# Mutating an antibody Fv against a Brachyspira DUF91 protein

The target was a DUF91 domain-containing protein from Brachyspira.

Target sequence: MFFKSCKLLNLFDNIKKITRQSSYKVDTHDGKHNNQNSNRLEEIMAIEIFNQKSLNILGEVIDYQTPLKNKLEDKAGKIDIISYDKDNKIVYLLELKREDSKETMLRCVLEFFTYSKTLDKDKFLEDFNLPKDTKIKASPLVFFNGSQYKEMVEGDNKFLKQLMDKLDIEPFYITKNSNNNFKYHIIYDCSK

Starting Fv: VH: EVQLVQSGAEVKKPGESLRISCKGSGYYFGGAYYTWVRQMPGKGLEWMGRISPKNSKINYSPSFQGHVTISADKSISTAYLQWSSLKASDTAMYYCARSVTLDPPIFEYWGQGTLVTVSS VL: DIQMTQSPSSLSASVGDRVTITCRASQSVDEFLNWYQQKPGKAPKLLIYAADQLYSGVPSRFSGSGSGTDFTLTISSLQPEDFATYYCQQGKNSLGITFGQGTKVEIK

This is the structural model for those sequences.
Amino acid sequence: MFFKSCKLLNLFDNIKKITRQSSYKVDTHDGKHNNQNSNRLEEIMAIEIFNQKSLNILGEVIDYQTPLKNKLEDKAGKIDIISYDKDNKIVYLLELKREDSKETMLRCVLEFFTYSKTLDKDKFLEDFNLPKDTKIKASPLVFFNGSQYKEMVEGDNKFLKQLMDKLDIEPFYITKNSNNNFKYHIIYDCSK
Amino acid sequence: EVQLVQSGAEVKKPGESLRISCKGSGYYFGGAYYTWVRQMPGKGLEWMGRISPKNSKINYSPSFQGHVTISADKSISTAYLQWSSLKASDTAMYYCARSVTLDPPIFEYWGQGTLVTVSS
Amino acid sequence: DIQMTQSPSSLSASVGDRVTITCRASQSVDEFLNWYQQKPGKAPKLLIYAADQLYSGVPSRFSGSGSGTDFTLTISSLQPEDFATYYCQQGKNSLGITFGQGTKVEIK
């Protein structure tokens, strides 16, 4: 188990950085459904969370579907949600999973870590007009009582925990309420 | 499978000390906090307090502050509830509960309970 | 100090009945209300979280509703295994968690 974790980490060291030349902050991200053909629930949720403005302890939601590559139509390189905790100077790169997602937490972690390795951090902070000493964290944002949550609480997670600790990845758990101004709420994990 | 196993039933006299335990087992990511809940005979549930084993932070209900001591041993995933001097009014069932969440706390996992009987 | 008051304190019902239990908070708890079932001699069991979210493994005949100060637990068609005591619990103030006094559901 530990040997597999170490081997996976070595593979990440070989990932090439992809330098985005255009601004990471896209002017057309105004909280409207500008992609008329999008049917992905995660993209719809990301827009809804952006319009909500805040994610409790994760701070203000400052962007959604943030591109990592130069071409806008390349959807395989986008960060679902960006939030900024002003008080602690932490910007969160959030990978959102829908309530019925069956994706493993390991896949979520590896996908997000790949994104964080391709990001030009200094350019990103400048493009969003954030302080240069802002800490950047990548975190899965998954539903309480969902498949990824249960994997973390009920499953054999020693290897996964070791990997997440090594990568400095902390999950956040979300609930939703269908009757309210705030549709999505973060349930804070106090393990930190 | 997550389990909370509490120490066995206790029969004590007023003035005696007691420590009961709640051991967590199974696999989970992150920490959790342990909550103690009292249920007096024929009565409802009362939140007593909680501890985060990771940072040893403890919070007591005002009704129980100074009357009990909550502690934990991080290395063995065990929380404790302790009295320095028991009273007959401490006769009750005591449950531990565990949550990964703090705001709001959702108690998914409960121990089987520890019956404490204090009689003269 | 958020007080939780359940109504009724007890009720008698038959298998197949629709059962409604209410919980009122002394001040707003938003959606941070959970429901538990407790059978005699057993630990409580989570049914509903965040006012209206069904916990996994809980039968769909259980449902929750409400926000703010007024909350309802509904059992759409009572089953023999549902005879138990039900508790609401607010989590708005994580340093001052409180339970309702309980509602005992008994066989008629």
């Amino acid at each position: 188990m530990f040997f597999k974790s170490c081997k996976l980490l070595n593979l990440f060291d070989n990932i090439k950085k992809i330098t985005r030349q255009s601004s990471y902050k896209v002017d057309t991200h105004d909280g409207k459904h500008n992609n008329q053909n999008s049917n992905r629930l995660e993209e719809i949720m990301a827009i809804e969370i952006f319009n909500q403005k805040s994610l409790n302890i994760l701070g203000e939601v400052i962007d959604y579907q943030t591109p990592l590559k130069n071409k806008l139509e390349d959807k395989a390189g986008k960060i679902d949600i960006i939030s900024y905790d002003k008080d602690n100077k932490i910007v969160y790169l959030l990978e959102l999973k829908r309530e019925d997602s069956k994706e493993t937490m390991l896949r979520c972690v590896l996908e997000f870590f790949t994104y964080s390795k391709t990001l030009d951090k200094d350019k990103f902070l400048e493009d969003f007009n954030l302080p240069k000493d802002t800490k950047i964290k990548a975190s899965p944002l998954v539903f309480f009582n969902g498949s990824q949550y249960k994997e973390m609480v009920e499953g054999d997670n020693k290897f996964l925990k070791q990997l997440m600790d090594k990568l400095d990845i902390e999950p956040f758990y979300i609930t939703k309420n269908s009757n309210n101004n705030f549709k999505y709420h973060i349930i804070y994990d106090c393990s930190k | 499978e997550v389990q909370l196993v509490q120490s066995g039933a206790e029969v004590k006299k007023p003035g005696e000390s007691l420590r009961i335990s709640c051991k967590g087992s199974g696999y989970y990511f992150g920490g959790a906090y342990y909550t103690w809940v009292r249920q007096m005979p024929g009565k409802g549930l009362e939140w007593m307090g909680r501890i985060s084993p990771k940072n040893s932070k403890i919070n007591y209900s005002p009704s129980f502050q100074g009357h009990v001591t909550i502690s934990a041993d991080k290395s063995i995933s065990t929380a404790y509830l302790q009295w320095s001097s028991l009273k007959a009014s401490d006769t009750a069932m005591y449950y531990c509960a565990r949550s990964v969440t703090l705001d709001p706390p959702i108690f998914e996992y409960w121990g089987q309970g520890t019956l404490v009987t204090v009689s003269s | 100090d958020i007080q939780m008051t359940q109504s009724p304190s007890s009720l008698s019902a038959s298998v197949g009945d629709r059962v409604t239990i209410t919980c009122r908070a002394s001040q707003s708890v938003d959606e941070f209300l959970n429901w538990y079932q407790q059978k005699p001699g057993k630990a409580p069991k989570l049914l509903i979280y965040a006012a209206d979210q069904l916990y996994s493994g809980v039968p769909s005949r259980f449902s929750g509703s409400g926000s703010g100060t007024d909350f309802t637990l509904t059992i759409s068609s009572l089953q023999p295994e549902d005879f138990a005591t039900y508790y609401c619990q607010q989590g708005k103030n994580s340093l001052g968690i409180t339970f309702g006094q309980g509602t005992k559901v008994e066989i008629k």

All structures and binding outcomes here were computed, and none was measured.

## CDR-H3 and the neighbouring loops

Candidate 1 was H:F29W/L:Y55I (H: and L: mark the binder's heavy and light chains, target residues have no prefix, and each chain is numbered sequentially). H:F29 sat against M152, K161, M164 and P171, and L:Y55 against N145. It ranked far worse than the starting Fv, which remained the parent. No reliable binding pose emerged. Tryptophan may have been too bulky, but either mutation could have been responsible.

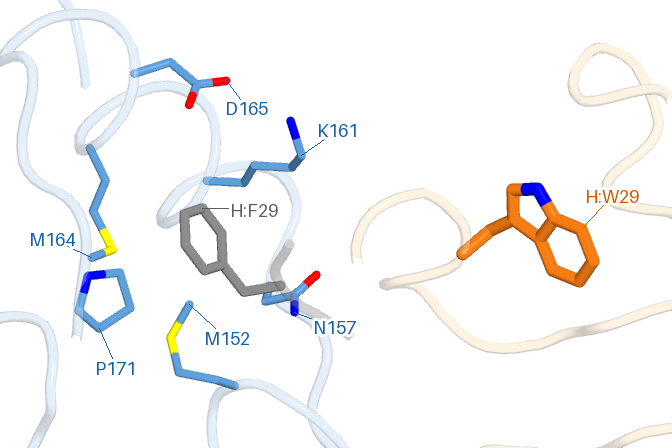
H:F29W laid onto the parent's pose near M152, K161, M164 and P171, with the old side chain gray, the new one orange and target residues blue. Only one of the repeated predictions is pictured each time, with dashes for its possible hydrogen bonds; the text counts only contacts that most of the models share.

Candidate 2 carried H:T101S/H:D103N. The threonine touched F144 and I187, while the aspartate only grazed I186, I187 and Y188. This pair ranked better and became the parent. H:S101 kept the I187 contact, H:N103 settled against Y188, and H:E1 gained a backbone hydrogen bond with E154. Removing a methyl group and a charge may have let the loop fit these largely nonpolar residues more comfortably.

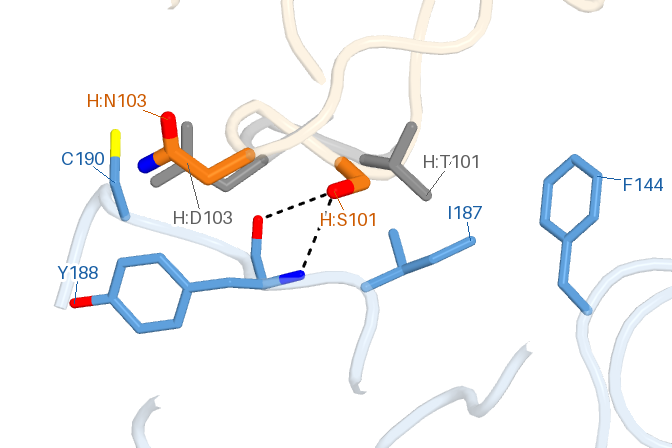
H:T101S/H:D103N with F144, I187, Y188 and C190.

In candidate 3, H:S101I/H:E108D replaced the serine on I187 and a glutamate that lay against F144 and Y149, hydrogen-bonded to Y149 and formed a salt bridge with K150. The result ranked far worse and could not be placed reliably. A branched residue might have crowded the loop, and the shorter acid might have fallen short of K150.

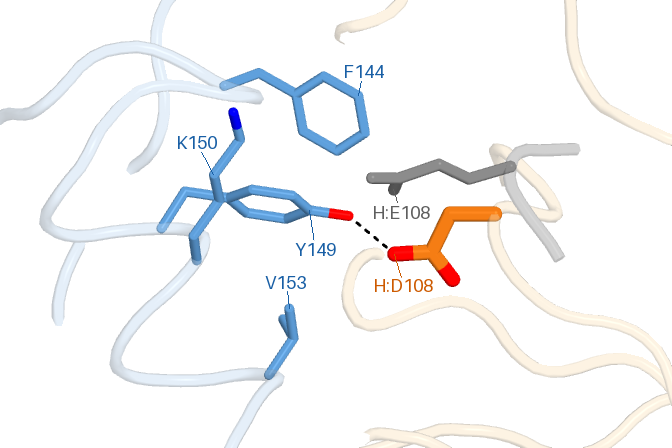
H:E108D with F144, Y149, K150 and V153.

Candidate 4, H:E108I/L:D52G, changed the same glutamate along with an aspartate that hydrogen-bonded to the backbone and side chain of S178. It too ranked far worse, with no trustworthy pose. Neither replacement has a polar side chain, so bonds were probably lost at both sites.

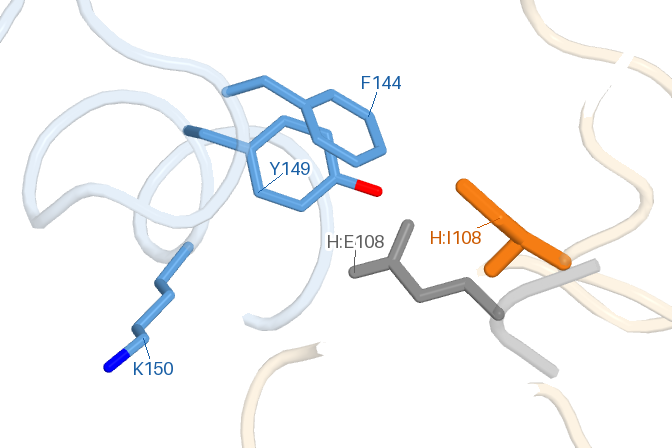
H:E108I with F144, Y149 and K150.

Candidate 5 combined H:G31A/H:S101E, at a glycine that brushed D189 and the serine on I187. It ranked about the same, so the parent stayed. H:A31 made no lasting contact, and H:E101 leaned on D189. The backbone bond with Y188 passed from H:L102 to H:N103, and H:L102 moved from C190 to I187, apparently an even trade.

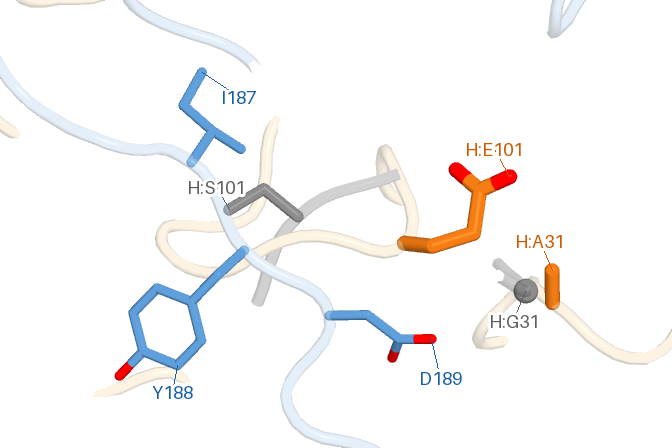
H:G31A/H:S101E with I187, Y188 and D189.

For candidate 6, the mutations were H:Y27F/H:I106M. In the parent, the tyrosine only skimmed M152, G155 and K161, while the isoleucine rested on F144. The ranking was far worse. Without a dependable pose, there were no contacts to explain why such conservative changes cost so much.

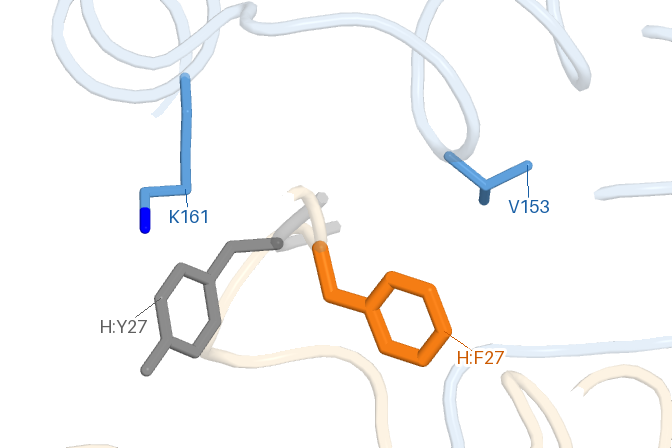
H:Y27F with V153 and K161.

Candidate 7, H:G31Q/H:Y109M, altered the glycine near D189 and a tyrosine hydrogen-bonded to E154. It ranked worse. Neither new residue held a steady contact, H:E1 lost its bond with E154, and H:E108 lost its F144 packing and Y149 bond. Loosening this patch seems to have outweighed gains elsewhere, including a salt bridge from H:K54 to E170.

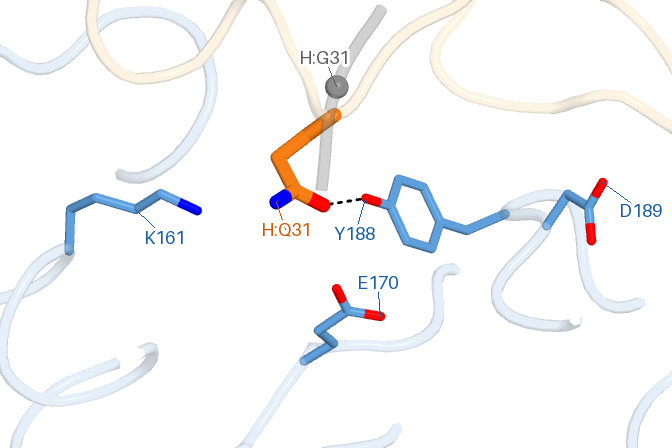
H:G31Q with K161, E170, Y188 and D189.

## The N145 loop and the target's C-terminal tail

Candidate 8 was H:L102R/L:S56L. The leucine touched C190 and paired its backbone with that of Y188, while the serine hydrogen-bonded to N145. This one ranked far worse and had no convincing pose. Arginine may have fitted poorly against the tail, and L:L56 had no hydroxyl to offer N145.

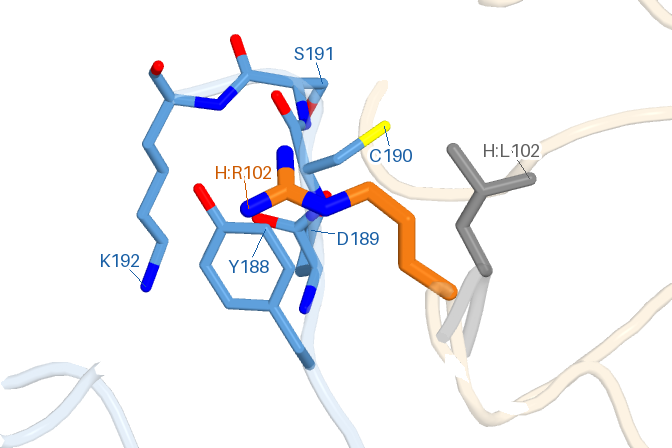
H:L102R laid onto the parent's pose beside Y188 through K192.

With H:N55Y/L:Y49D, candidate 9 replaced an asparagine at the edge of S191 and a framework tyrosine lying across F144, N145 and T175. It ranked far worse, and its placement was uncertain. Swapping a broad aromatic contact for a small charged group was a plausible cause, although H:N55Y could have contributed.

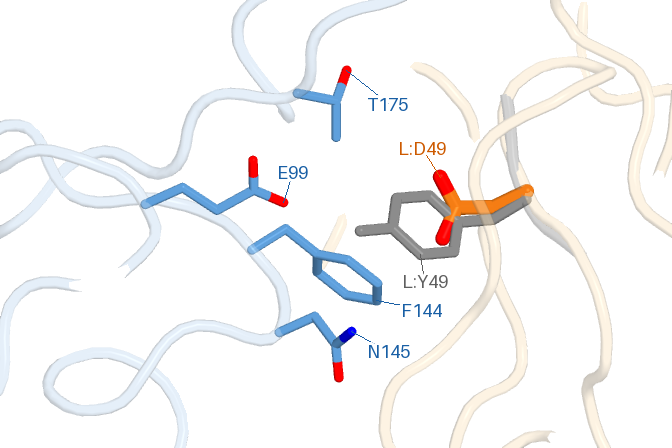
L:Y49D laid onto the parent's pose near E99, F144, N145 and T175.

Candidate 10 carried H:E108D alone, shortening the glutamate that engaged F144, Y149 and K150. It ranked worse than the parent. Aspartate kept the Y149 hydrogen bond but lost the packing and the salt bridge. Bonds from H:Y109 to E154, L:Y55 to K150 and L:S56 to N145 also went, though H:V100 and H:P104 gained packing. Since the charge was unchanged, glutamate's extra reach probably mattered. The steeper fall of candidate 3 suggested that H:S101I had added its own penalty.

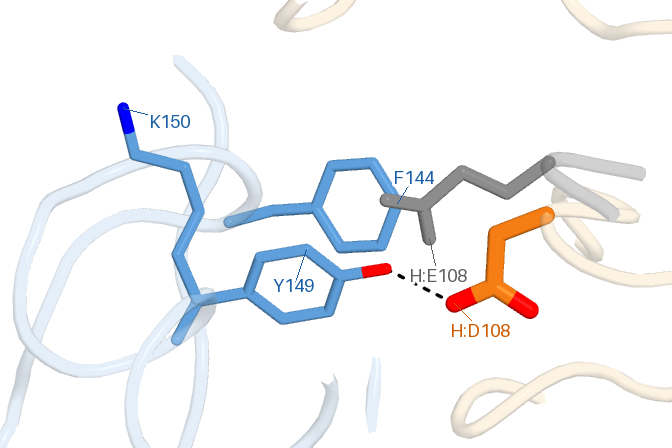
H:E108D with F144, Y149 and K150.

Candidate 11 had the single mutation H:L102S, at the leucine that touched C190 and bonded to the Y188 backbone. It ranked better and was carried forward. Serine kept that bond and added side-chain hydrogen bonds to the backbone of Y188 and C190. H:N103 also gained a backbone bond with Y188 and H:P104 met I187, although H:E1 let go of E154. The tail's available backbone groups likely suited a small hydroxyl better than a hydrocarbon side chain.

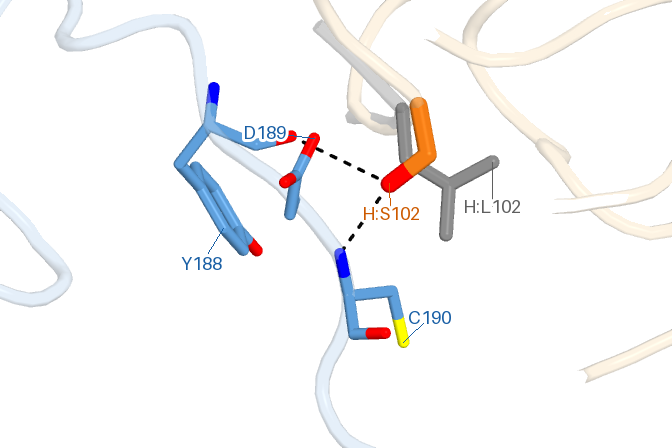
H:L102S with Y188, D189 and C190.

Candidate 12, H:P53A/H:K54H, changed two CDR-H2 residues that had no stable contact with the target. Ranking better, it became the new parent. H:A53 still made no steady contact, but H:H54 lay against K192, and H:Y33 gained hydrogen bonds to D189 and S191. Bonds from H:S101 to Y188 and from L:D52 to the S178 side chain were lost. Removing proline may have relaxed the loop, or removing lysine may have eased repulsion from K192; the two effects were not separated.

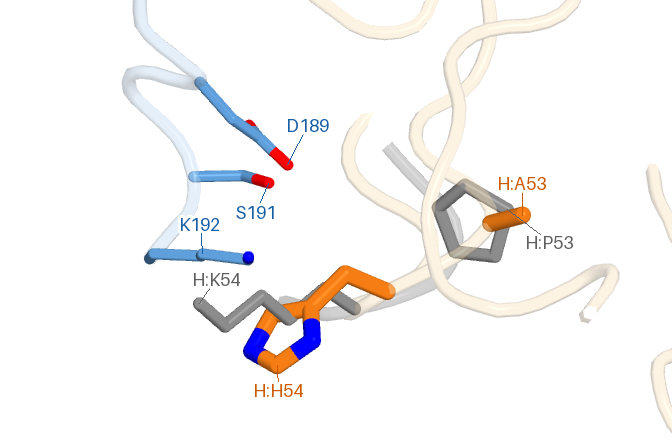
H:P53A/H:K54H with D189, S191 and K192.

## CDR-L2 and CDR-H1

Candidate 13 was L:L54M/L:Y55I. The leucine hardly reached N145, whereas the tyrosine covered F144 and N145 and hydrogen-bonded to K150. The pair ranked far worse. Both new residues only grazed N145, and H:E108 lost its salt bridge with K150, although L:D52 regained its S178 bond. Besides packing, the tyrosine may have helped hold K150 within reach of the glutamate.

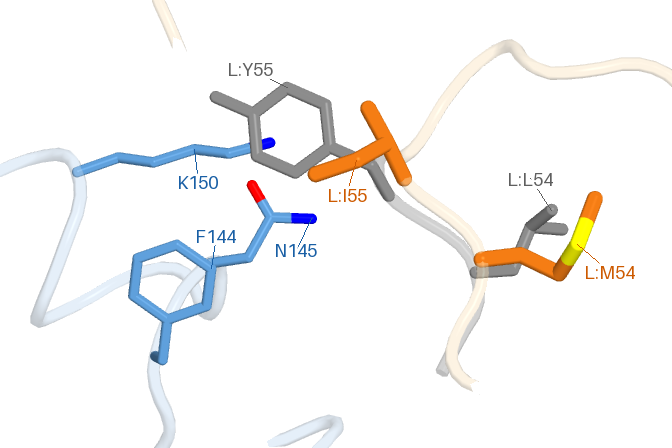
L:L54M/L:Y55I with F144, N145 and K150.

In candidate 14, H:Y33N/H:I106N replaced the isoleucine on F144 and the tyrosine that lay against D189 and bonded to D189 and S191. It ranked worse. H:N33 kept only a bond to D189, and H:H54 left K192. H:N106 still touched F144, and new contacts elsewhere included a bond from H:S102 to D189. Asparagine was probably too short to reach S191 at one site, and perhaps too polar for F144 at the other.

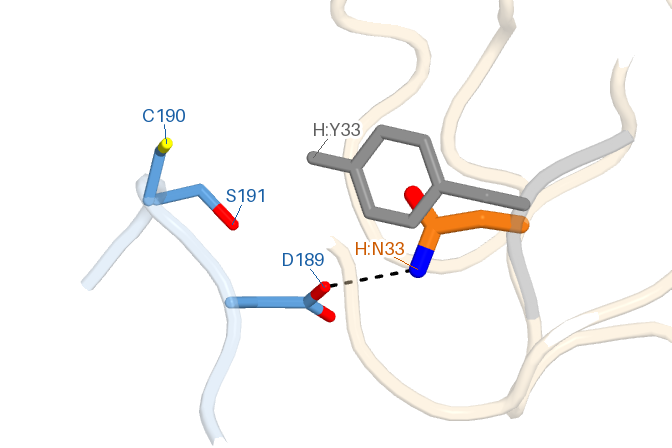
H:Y33N with D189, C190 and S191.

Candidate 15, L:L54V/L:Y55I, again changed the leucine near N145 and the tyrosine contacting F144, N145 and K150. Once more the ranking was far worse. Valine made no lasting contact, isoleucine merely brushed N145, and the H:E108 salt bridge disappeared again. L:Y55I was never tested alone, but a large drop with each of three different partners made it the likely cause.

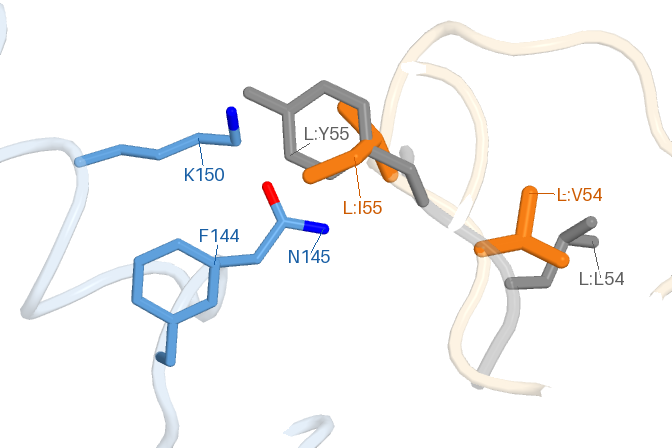
L:L54V/L:Y55I with F144, N145 and K150.

Candidate 16, H:Y28L, replaced a tyrosine in faint contact with K161. It ranked about level with the parent and was not kept. Leucine nestled against V153 and E154, while H:S101 exchanged its packing against Y188 for a hydrogen bond to that residue's backbone. The contacts did not explain why the added packing brought no gain.

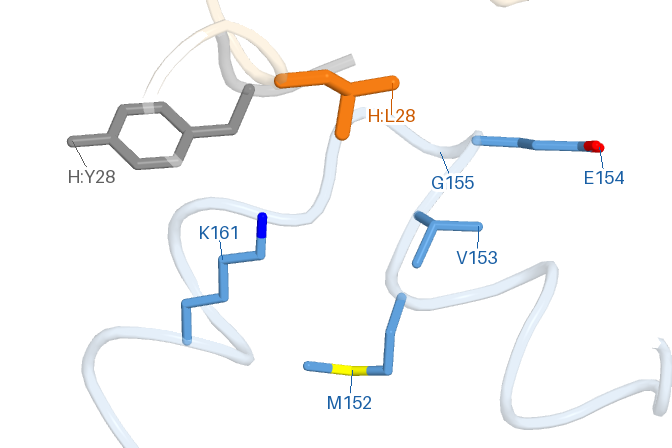
H:Y28L with M152, V153, E154, G155 and K161.

## The whole interface

The best design was candidate 12, which carried H:P53A/H:K54H/H:T101S/H:L102S/H:D103N. It ranked far better than the starting Fv in predicted binding, and its interface was modelled with confidence.

Final Fv: VH: EVQLVQSGAEVKKPGESLRISCKGSGYYFGGAYYTWVRQMPGKGLEWMGRISAHNSKINYSPSFQGHVTISADKSISTAYLQWSSLKASDTAMYYCARSVSSNPPIFEYWGQGTLVTVSS VL: DIQMTQSPSSLSASVGDRVTITCRASQSVDEFLNWYQQKPGKAPKLLIYAADQLYSGVPSRFSGSGSGTDFTLTISSLQPEDFATYYCQQGKNSLGITFGQGTKVEIK

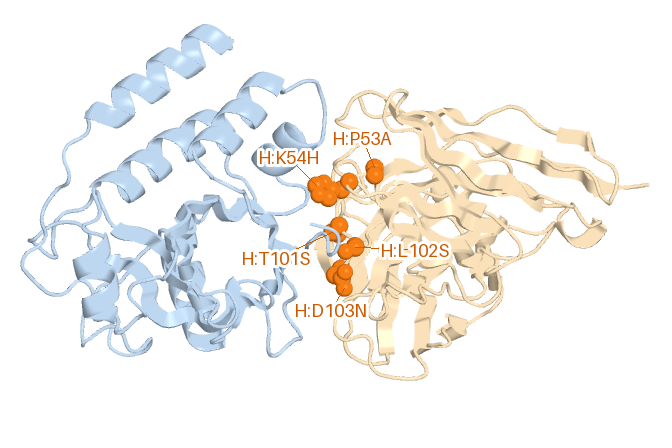
The final complex, with the target pale blue, the binder pale orange and side chains that differ from the start as orange spheres.

Along the target's tail, from I187 to K192, the predictions favored small, neutral, polar residues in CDR-H3. H:S102, which bonded to the target backbone, had the clearest support, while H:S101 and H:N103 were favored as a pair. So were H:A53 and H:H54, with the histidine on K192 and the long side chain of H:Y33 reaching D189 and S191.

Around F144, N145, Y149 and K150, the predictions favored keeping the original chemistry: a full-length glutamate at H:E108 and a tyrosine at L:Y55. Paired mutations gave weaker support for the ring of L:Y49, the nonpolar H:I106, and the hydroxyls of L:S56 and H:Y109, which bonded to N145 and E154 respectively.

They argued against shortening H:E108 or making it nonpolar, and against replacing those tyrosines with smaller side chains. Less certainly, they also disfavored a beta-branched residue at H:101, arginine at H:102 and tryptophan at H:29.